Nanobody substitutions against an EthD domain-containing protein from Hypocreales

Target sequence: MAQVLIVYPSGPSFDLDYYLKKHMPLVSETWTSHGLLSWDVLTFQADAPYQVQATLYWESLEAFEKAAGQEGTAKIFADIPNYTTAQAVILKGKVVGKKSD

Starting nanobody: EVQLVESGGGLVKPGGSLRLSCAASGFTFSRYNMAWFRQAPGKEREFVSAIIFQVATVYADSVKGRFTISRDNAKNSLYLQMNSLRAEDTAVYYCAAIKSLSYLRPIVEDVDYWGQGTLVTVSS

Predicted structure:
Amino acid sequence: MAQVLIVYPSGPSFDLDYYLKKHMPLVSETWTSHGLLSWDVLTFQADAPYQVQATLYWESLEAFEKAAGQEGTAKIFADIPNYTTAQAVILKGKVVGKKSD
Amino acid sequence: EVQLVESGGGLVKPGGSLRLSCAASGFTFSRYNMAWFRQAPGKEREFVSAIIFQVATVYADSVKGRFTISRDNAKNSLYLQMNSLRAEDTAVYYCAAIKSLSYLRPIVEDVDYWGQGTLVTVSS
Repeated sequence: MAQVLIVYPSGPSFDLDYYLKKHMPLVSETWTSHGLLSWDVLTFQADAPYQVQATLYWESLEAFEKAAGQEGTAKIFADIPNYTTAQAVILKGKVVGKKSD
Repeated sequence: EVQLVESGGGLVKPGGSLRLSCAASGFTFSRYNMAWFRQAPGKEREFVSAIIFQVATVYADSVKGRFTISRDNAKNSLYLQMNSLRAEDTAVYYCAAIKSLSYLRPIVEDVDYWGQGTLVTVSS
């Protein structure tokens, strides 16, 4: 199990409605058959250094790297200017601990 | 031995075109993100364009619509088609290979291998 975090810095405008209604469904359509399990999107408190985070839950980091290299992925990156000019940070992680209640 | 060898630079008039090539060897080309950076005299090396995750193209705002990046994994080559050239495009252009990205727009600090550079001069 792996997580890929796409984190957008504060400052630039961010069209959250477009992101949730257009961009993230495109991500699902493109990557669900390639090992993307689920995603969530969160916002931060007003004075935080980051404004939006998408967490992509993947079967593995290898699955993410393979999916990202698919030709259909180009549409995902081409869509970014429609909701922000923020330069996203990419964090790729493996889950090394969990507590489920 | 890893090598990135740029070619195609030269002198061109404003409004002209050039095509840069970068021949890669000594690493698994298809496993790397590839980028072009440039450095004008007295200035810091700056991002121009990249292909990330093998398929996604990224451009600096100053070159968007004028430059086109492409790669050919079968030939281990990266290309930059530069159209509508301007005096401010004058710089040494560097091919860069990046295994792991910290940002969607590549930064100098993430580059694993640099080429030697090819000079592009845009002048009347």

The site spans a helical region and a neighbouring strand of the EthD protein. In the nanobody's CDR2 loop, Phe53 rests against target Phe64, Ala68, Phe77 and Ile90, with Val55 and Ala56 also on the helices. CDR3 follows the strand, with Ser102 and Leu104 making backbone hydrogen bonds to target Ile90 and Ala88.

Numbering is sequential along each chain, not by an antibody scheme. All structures and binding outcomes are computed predictions, not measurements. Each mutant is built from and compared with the reference, the best design so far.

Mutant 1. Model output for Ser102 to Thr with Leu104 to Pro: impaired binding. Both CDR3 residues bond to the target backbone in the reference, and the mutant has no reliable pose. Proline lacks an amide hydrogen and may disrupt that pairing, though its effect is not isolated.

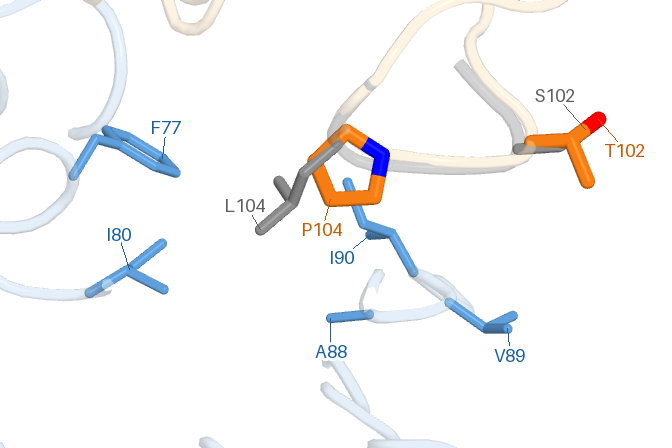
Leu104 to Pro and Ser102 to Thr overlaid on the reference pose, with old side chains gray, new ones orange, and target Phe77, Ala88 and Ile90 blue. Dashes in these pictures mark polar contacts in a single prediction; the text follows the consensus of the predictions, so the two can differ.

Mutant 2. Ser102 to Glu is predicted to weaken binding. Serine bonds to target Ile90 through its backbone, which glutamate could also do, yet the model finds no dependable placement. Negative charge may be unwelcome here.

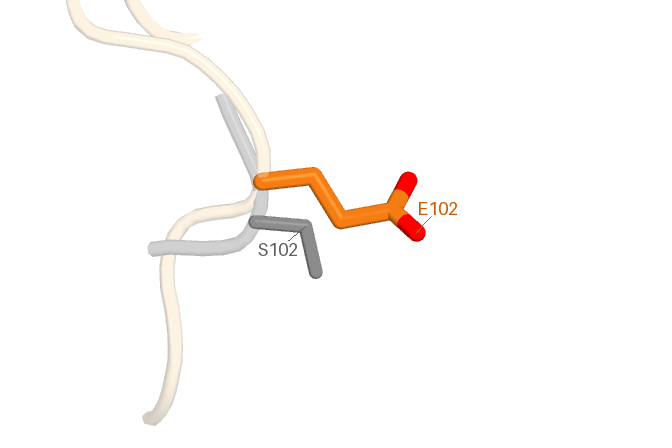
Ser102 to Glu, with no target residue close enough to draw.

Mutant 3. The short version for Ser102 to Lys with Asp110 to Glu: likely better binding. Lys102 keeps the backbone bond to target Ile90, and CDR3 position 110 has no steady contact before or after. Tyr103 now meets target Gln87, and Arg105 gains a backbone hydrogen bond to it. The loop may sit better, though neither substitution can be credited alone. This becomes the reference.

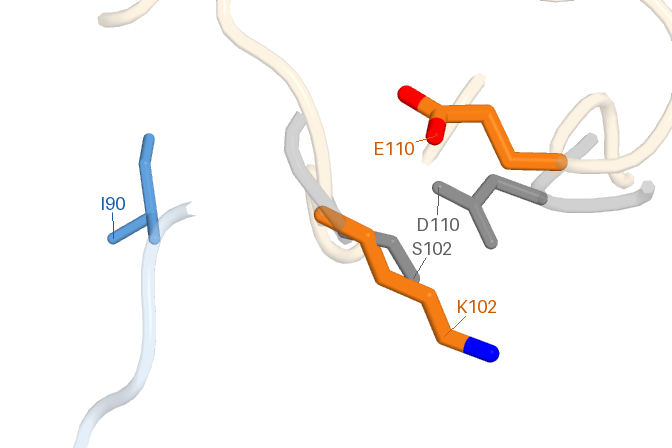
Ser102 to Lys and Asp110 to Glu, with target Ile90.

Mutant 4. When Leu104 to Phe and Arg105 to Met are applied, the modelled interaction should weaken sharply. Leu104 fits among target Phe77, Ala88 and Ile90, and Arg105 holds target Gln87. The mutant cannot be placed with confidence; a crowding ring or the missing arginine could be responsible.

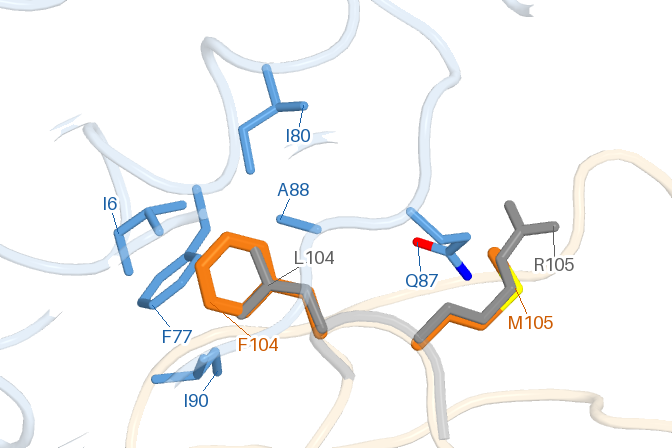
Leu104 to Phe and Arg105 to Met, with target Phe77, Gln87, Ala88 and Ile90.

Mutant 5. If Val55 to Arg with Arg105 to Thr is tested, it is expected to come out far behind the reference. Val55 lies against target Gln70, Thr73 and Ala74, where a long, charged chain may fit poorly. Threonine also offers target Gln87 less surface than Arg105 does. No trustworthy pose emerges to check either idea.

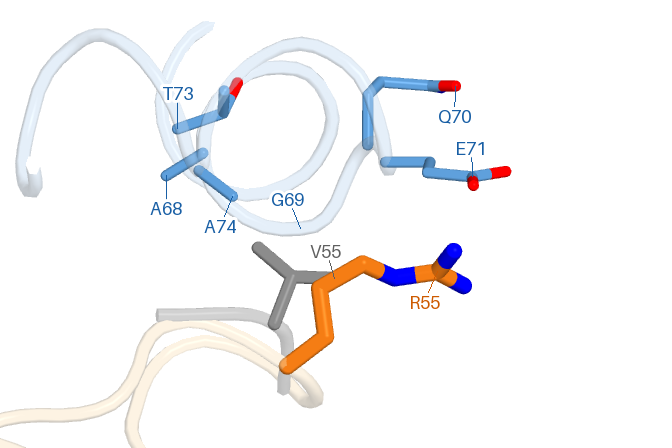
Val55 to Arg, with target Gln70, Thr73 and Ala74.

Mutant 6. Model output for Ile52 to Phe with Ala56 to Trp: severely impaired binding. Both original CDR2 residues touch target Phe77, and the mutant's placement is uncertain. The added rings probably overfill the space around it.

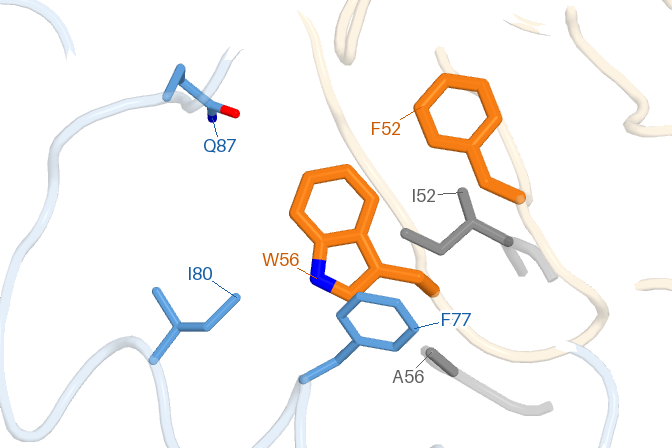
Ala56 to Trp and Ile52 to Phe, with target Phe77, Ile80 and Gln87.

Mutant 7. Tyr103 to Phe weakens predicted binding. The ring stays on target Val89 but loses target Gln87. Only the hydroxyl is removed, which suggests that this polar tip helps seat the residue beside the glutamine.

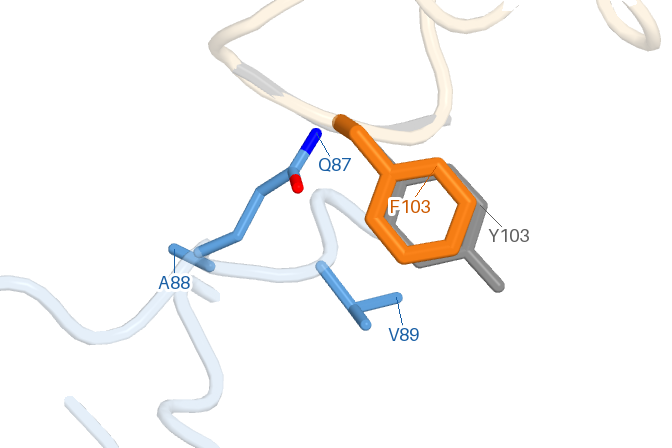
Tyr103 to Phe, with target Gln87, Ala88 and Val89.

Mutant 8. The short version for Lys99 to Ser with Tyr103 to Thr: much worse predicted binding. Lys99, in CDR3, has no steady contact, whereas Tyr103 covers target Gln87 and Val89. Losing the ring is a plausible cause, but the pose is unresolved and Lys99 could matter indirectly.

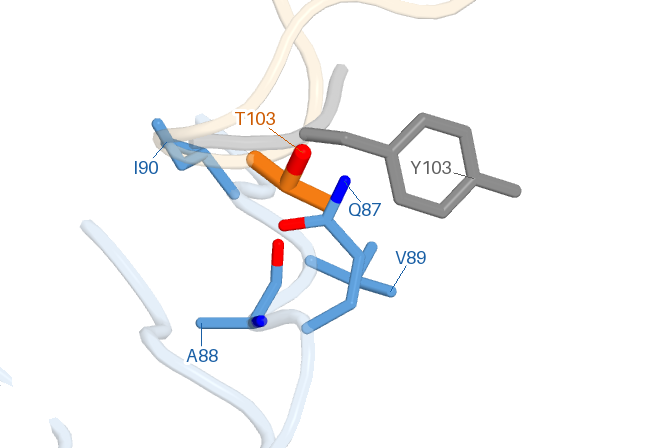
Tyr103 to Thr overlaid on the reference pose, with target Gln87 and Val89.

Mutant 9. When Leu101 to Met and Ile107 to Leu are applied, predicted binding drops steeply. The original CDR3 residues only graze target Ile90 and Gln87, respectively, and the mutant has no convincing pose. Such light contacts do not explain the loss.

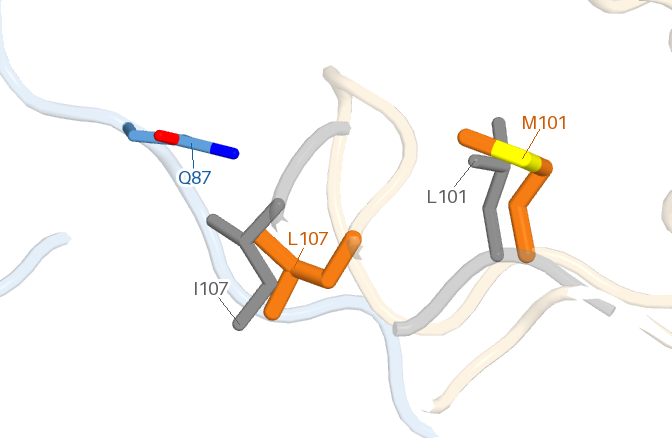
Leu101 to Met and Ile107 to Leu, with target Gln87.

Mutant 10. If Val55 to Leu with Tyr103 to Arg is tested, it is predicted to trail the reference badly. Leucine adds bulk beside target Thr73 and Ala74, while arginine replaces the ring on target Val89 with a flexible, charged chain. Either might explain why the model cannot settle on a complex.

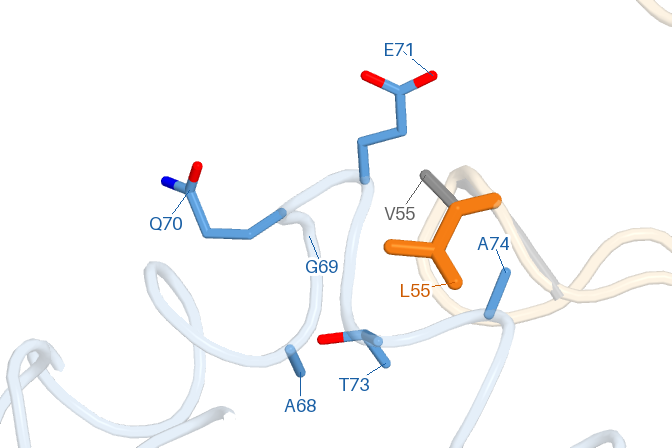
Val55 to Leu overlaid on the reference pose, with target Gln70, Thr73 and Ala74.

Mutant 11. Model output for Val55 to Ala with Tyr103 to Arg: greatly impaired binding. Alanine offers the target helices less surface than valine, and again no pose is reliable. Similar results with larger and smaller residues at 55 cast suspicion on the shared Arg103, without isolating it.

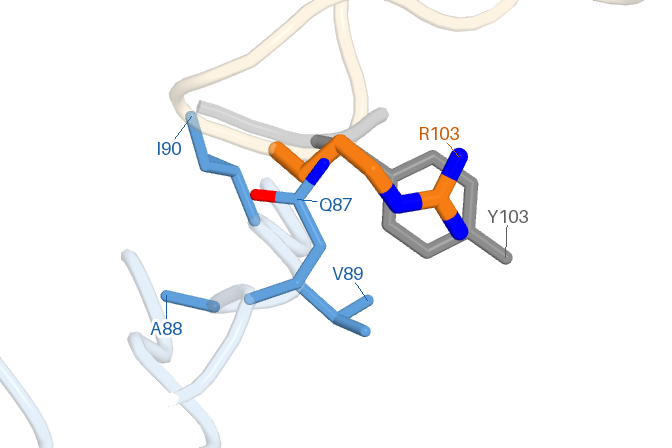
Tyr103 to Arg overlaid on the reference pose, with target Gln87 and Val89.

Mutant 12. Phe53 to Tyr with Tyr103 to Ile is predicted to weaken binding greatly. The first brings a hydroxyl to the nonpolar patch of target Phe64, Ala68, Phe77 and Ile90; the second removes the ring over target Gln87 and Val89. Both could be costly, but the new contacts cannot be determined.

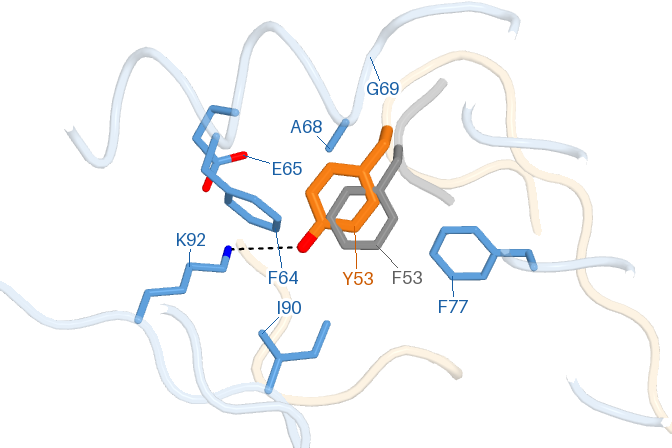
Phe53 to Tyr, with target Phe64, Ala68, Phe77 and Ile90.

Mutant 13. The short version for Val58 to Ile: better binding is expected. This CDR2 position has no steady target contact in either model. Leu104, however, gains target Ile80 and stops packing against target Ala88 and Ile90, so the effect may be an indirect shift in seating. This becomes the reference.

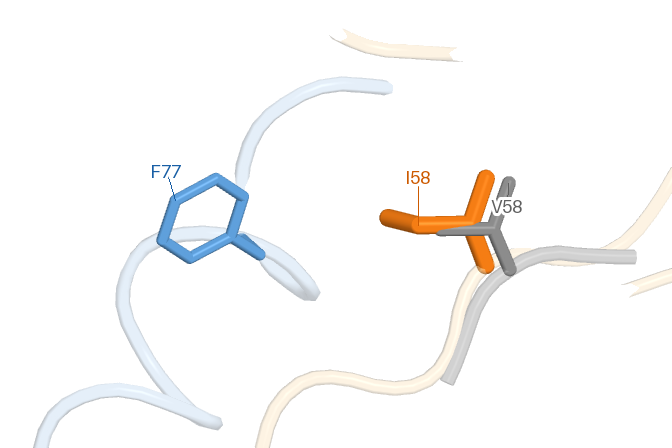
Val58 to Ile, with target Phe77.

Mutant 14. When Ile107 to Thr is applied, modelled binding should weaken sharply. Isoleucine only brushes target Gln87, and threonine makes no lasting contact. That difference hardly explains the result; isoleucine's particular shape may support CDR3 itself.

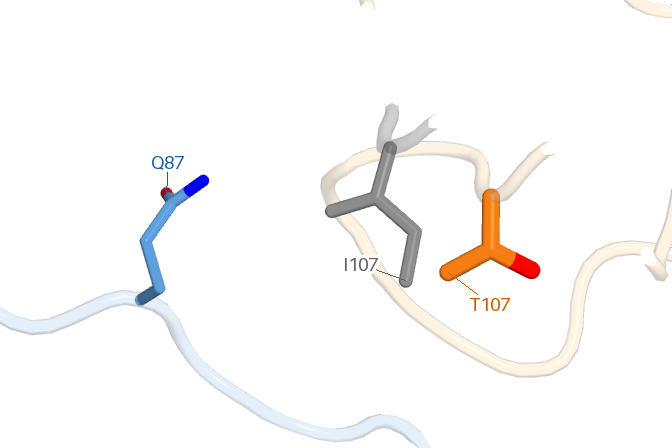
Ile107 to Thr, with target Gln87.

Mutant 15. If Ile52 to Val with Gln54 to Asn is tested, it is expected to come out ahead of the reference. Val52 still touches target Phe77, position 54 remains without steady contact, and Leu104 regains its packing against target Ala88. Trimming CDR2 may ease the fit, though the substitutions are not separated. Both are carried into the new reference.

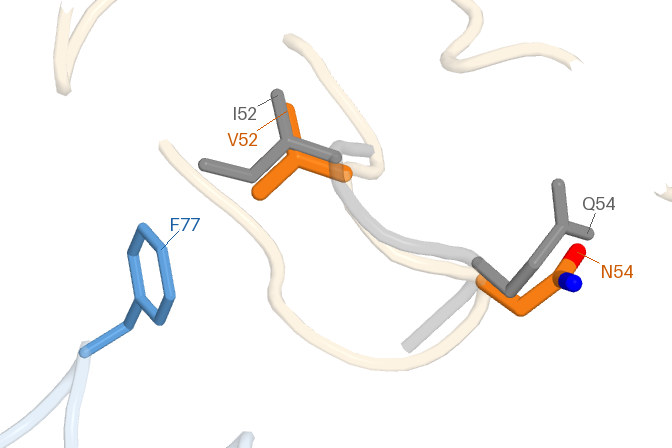
Ile52 to Val and Gln54 to Asn, with target Phe77.

Mutant 16. Model output for Tyr103 to Arg: severely impaired binding. Tyrosine's contacts with target Gln87 and Val89 give way to an uncertain pose. Arginine alone is thus enough for a large predicted loss, so mutants 10 and 11 reveal little about position 55.

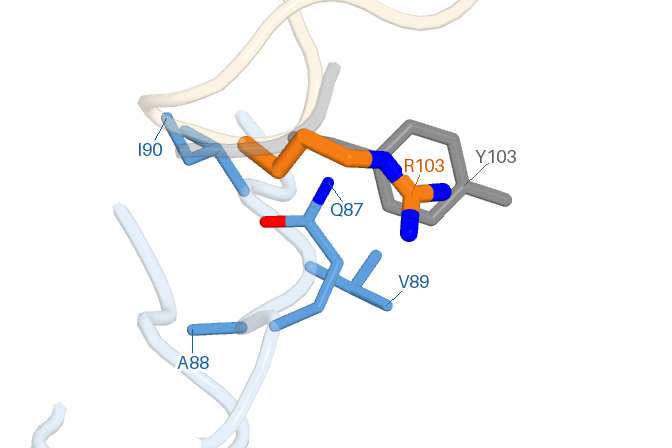
Tyr103 to Arg overlaid on the reference pose, with target Gln87 through Ile90.

Mutant 17. Val52 to Ile with Lys102 to Thr greatly weakens computed binding. Ile52 retains target Phe77, and Thr102 retains the backbone bond to target Ile90. Elsewhere, Ile58 loses target Phe77, Leu101 loses target Ile90, and Tyr103 loses target Gln87, all contacts present in the current reference. The interface seems to loosen around the substitutions, and either could be the cause.

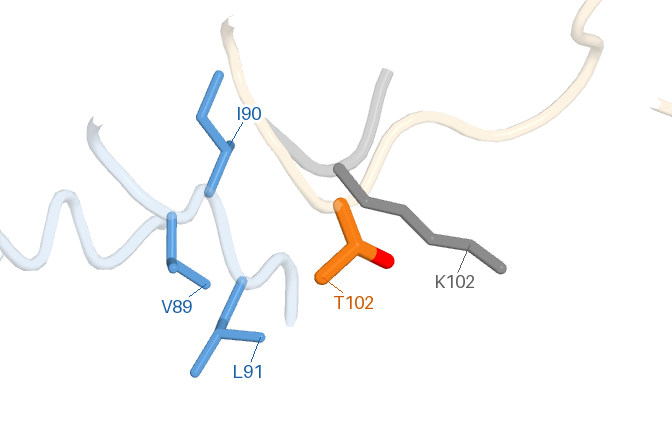
Lys102 to Thr, with target Val89, Ile90 and Leu91.

The best design is mutant 15, predicted to bind far better than the start. It carries Ile52 to Val, Gln54 to Asn, Val58 to Ile, Ser102 to Lys and Asp110 to Glu.

Final nanobody: EVQLVESGGGLVKPGGSLRLSCAASGFTFSRYNMAWFRQAPGKEREFVSAIVFNVATIYADSVKGRFTISRDNAKNSLYLQMNSLRAEDTAVYYCAAIKSLKYLRPIVEEVDYWGQGTLVTVSS

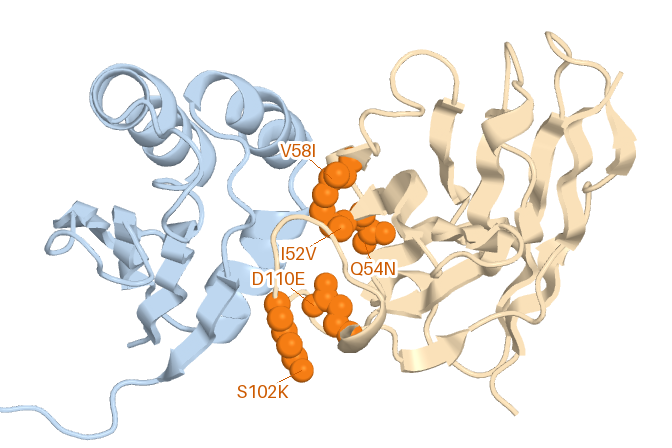
The final complex, with the target pale blue, the nanobody pale orange, and side chains that differ from the start as orange spheres.

On the helical side, the predictions favor a compact hydrophobic CDR2. Val52, Phe53, Ala56 and Ile58 gather around target Phe77, Phe53 also reaches target Phe64 and Ala68, and Val55 lies against target Gly69, Gln70, Glu71 and Thr73.

Along the strand, they favor backbone pairing from Lys102 and Leu104 to target Ile90 and Ala88, with the leucine side chain against target Phe77 and Ile80. Position 103 does best with tyrosine's ring and hydroxyl across target Gln87 and Val89. Leu101 meets target Ile90, and Arg105 engages target Gln87 and the backbone of target Thr85. Ile107 is worth keeping despite its sparse contact.

The predictions argue directly against Glu102, Phe103, Arg103 and Thr107. Evidence against added rings at 52 and 56, Tyr53, Arg55, Thr102, and replacements at 101, 104 or 105 comes only from paired substitutions. Overall, they favor keeping Phe53, Tyr103 and Leu104 while adjusting the residues around them.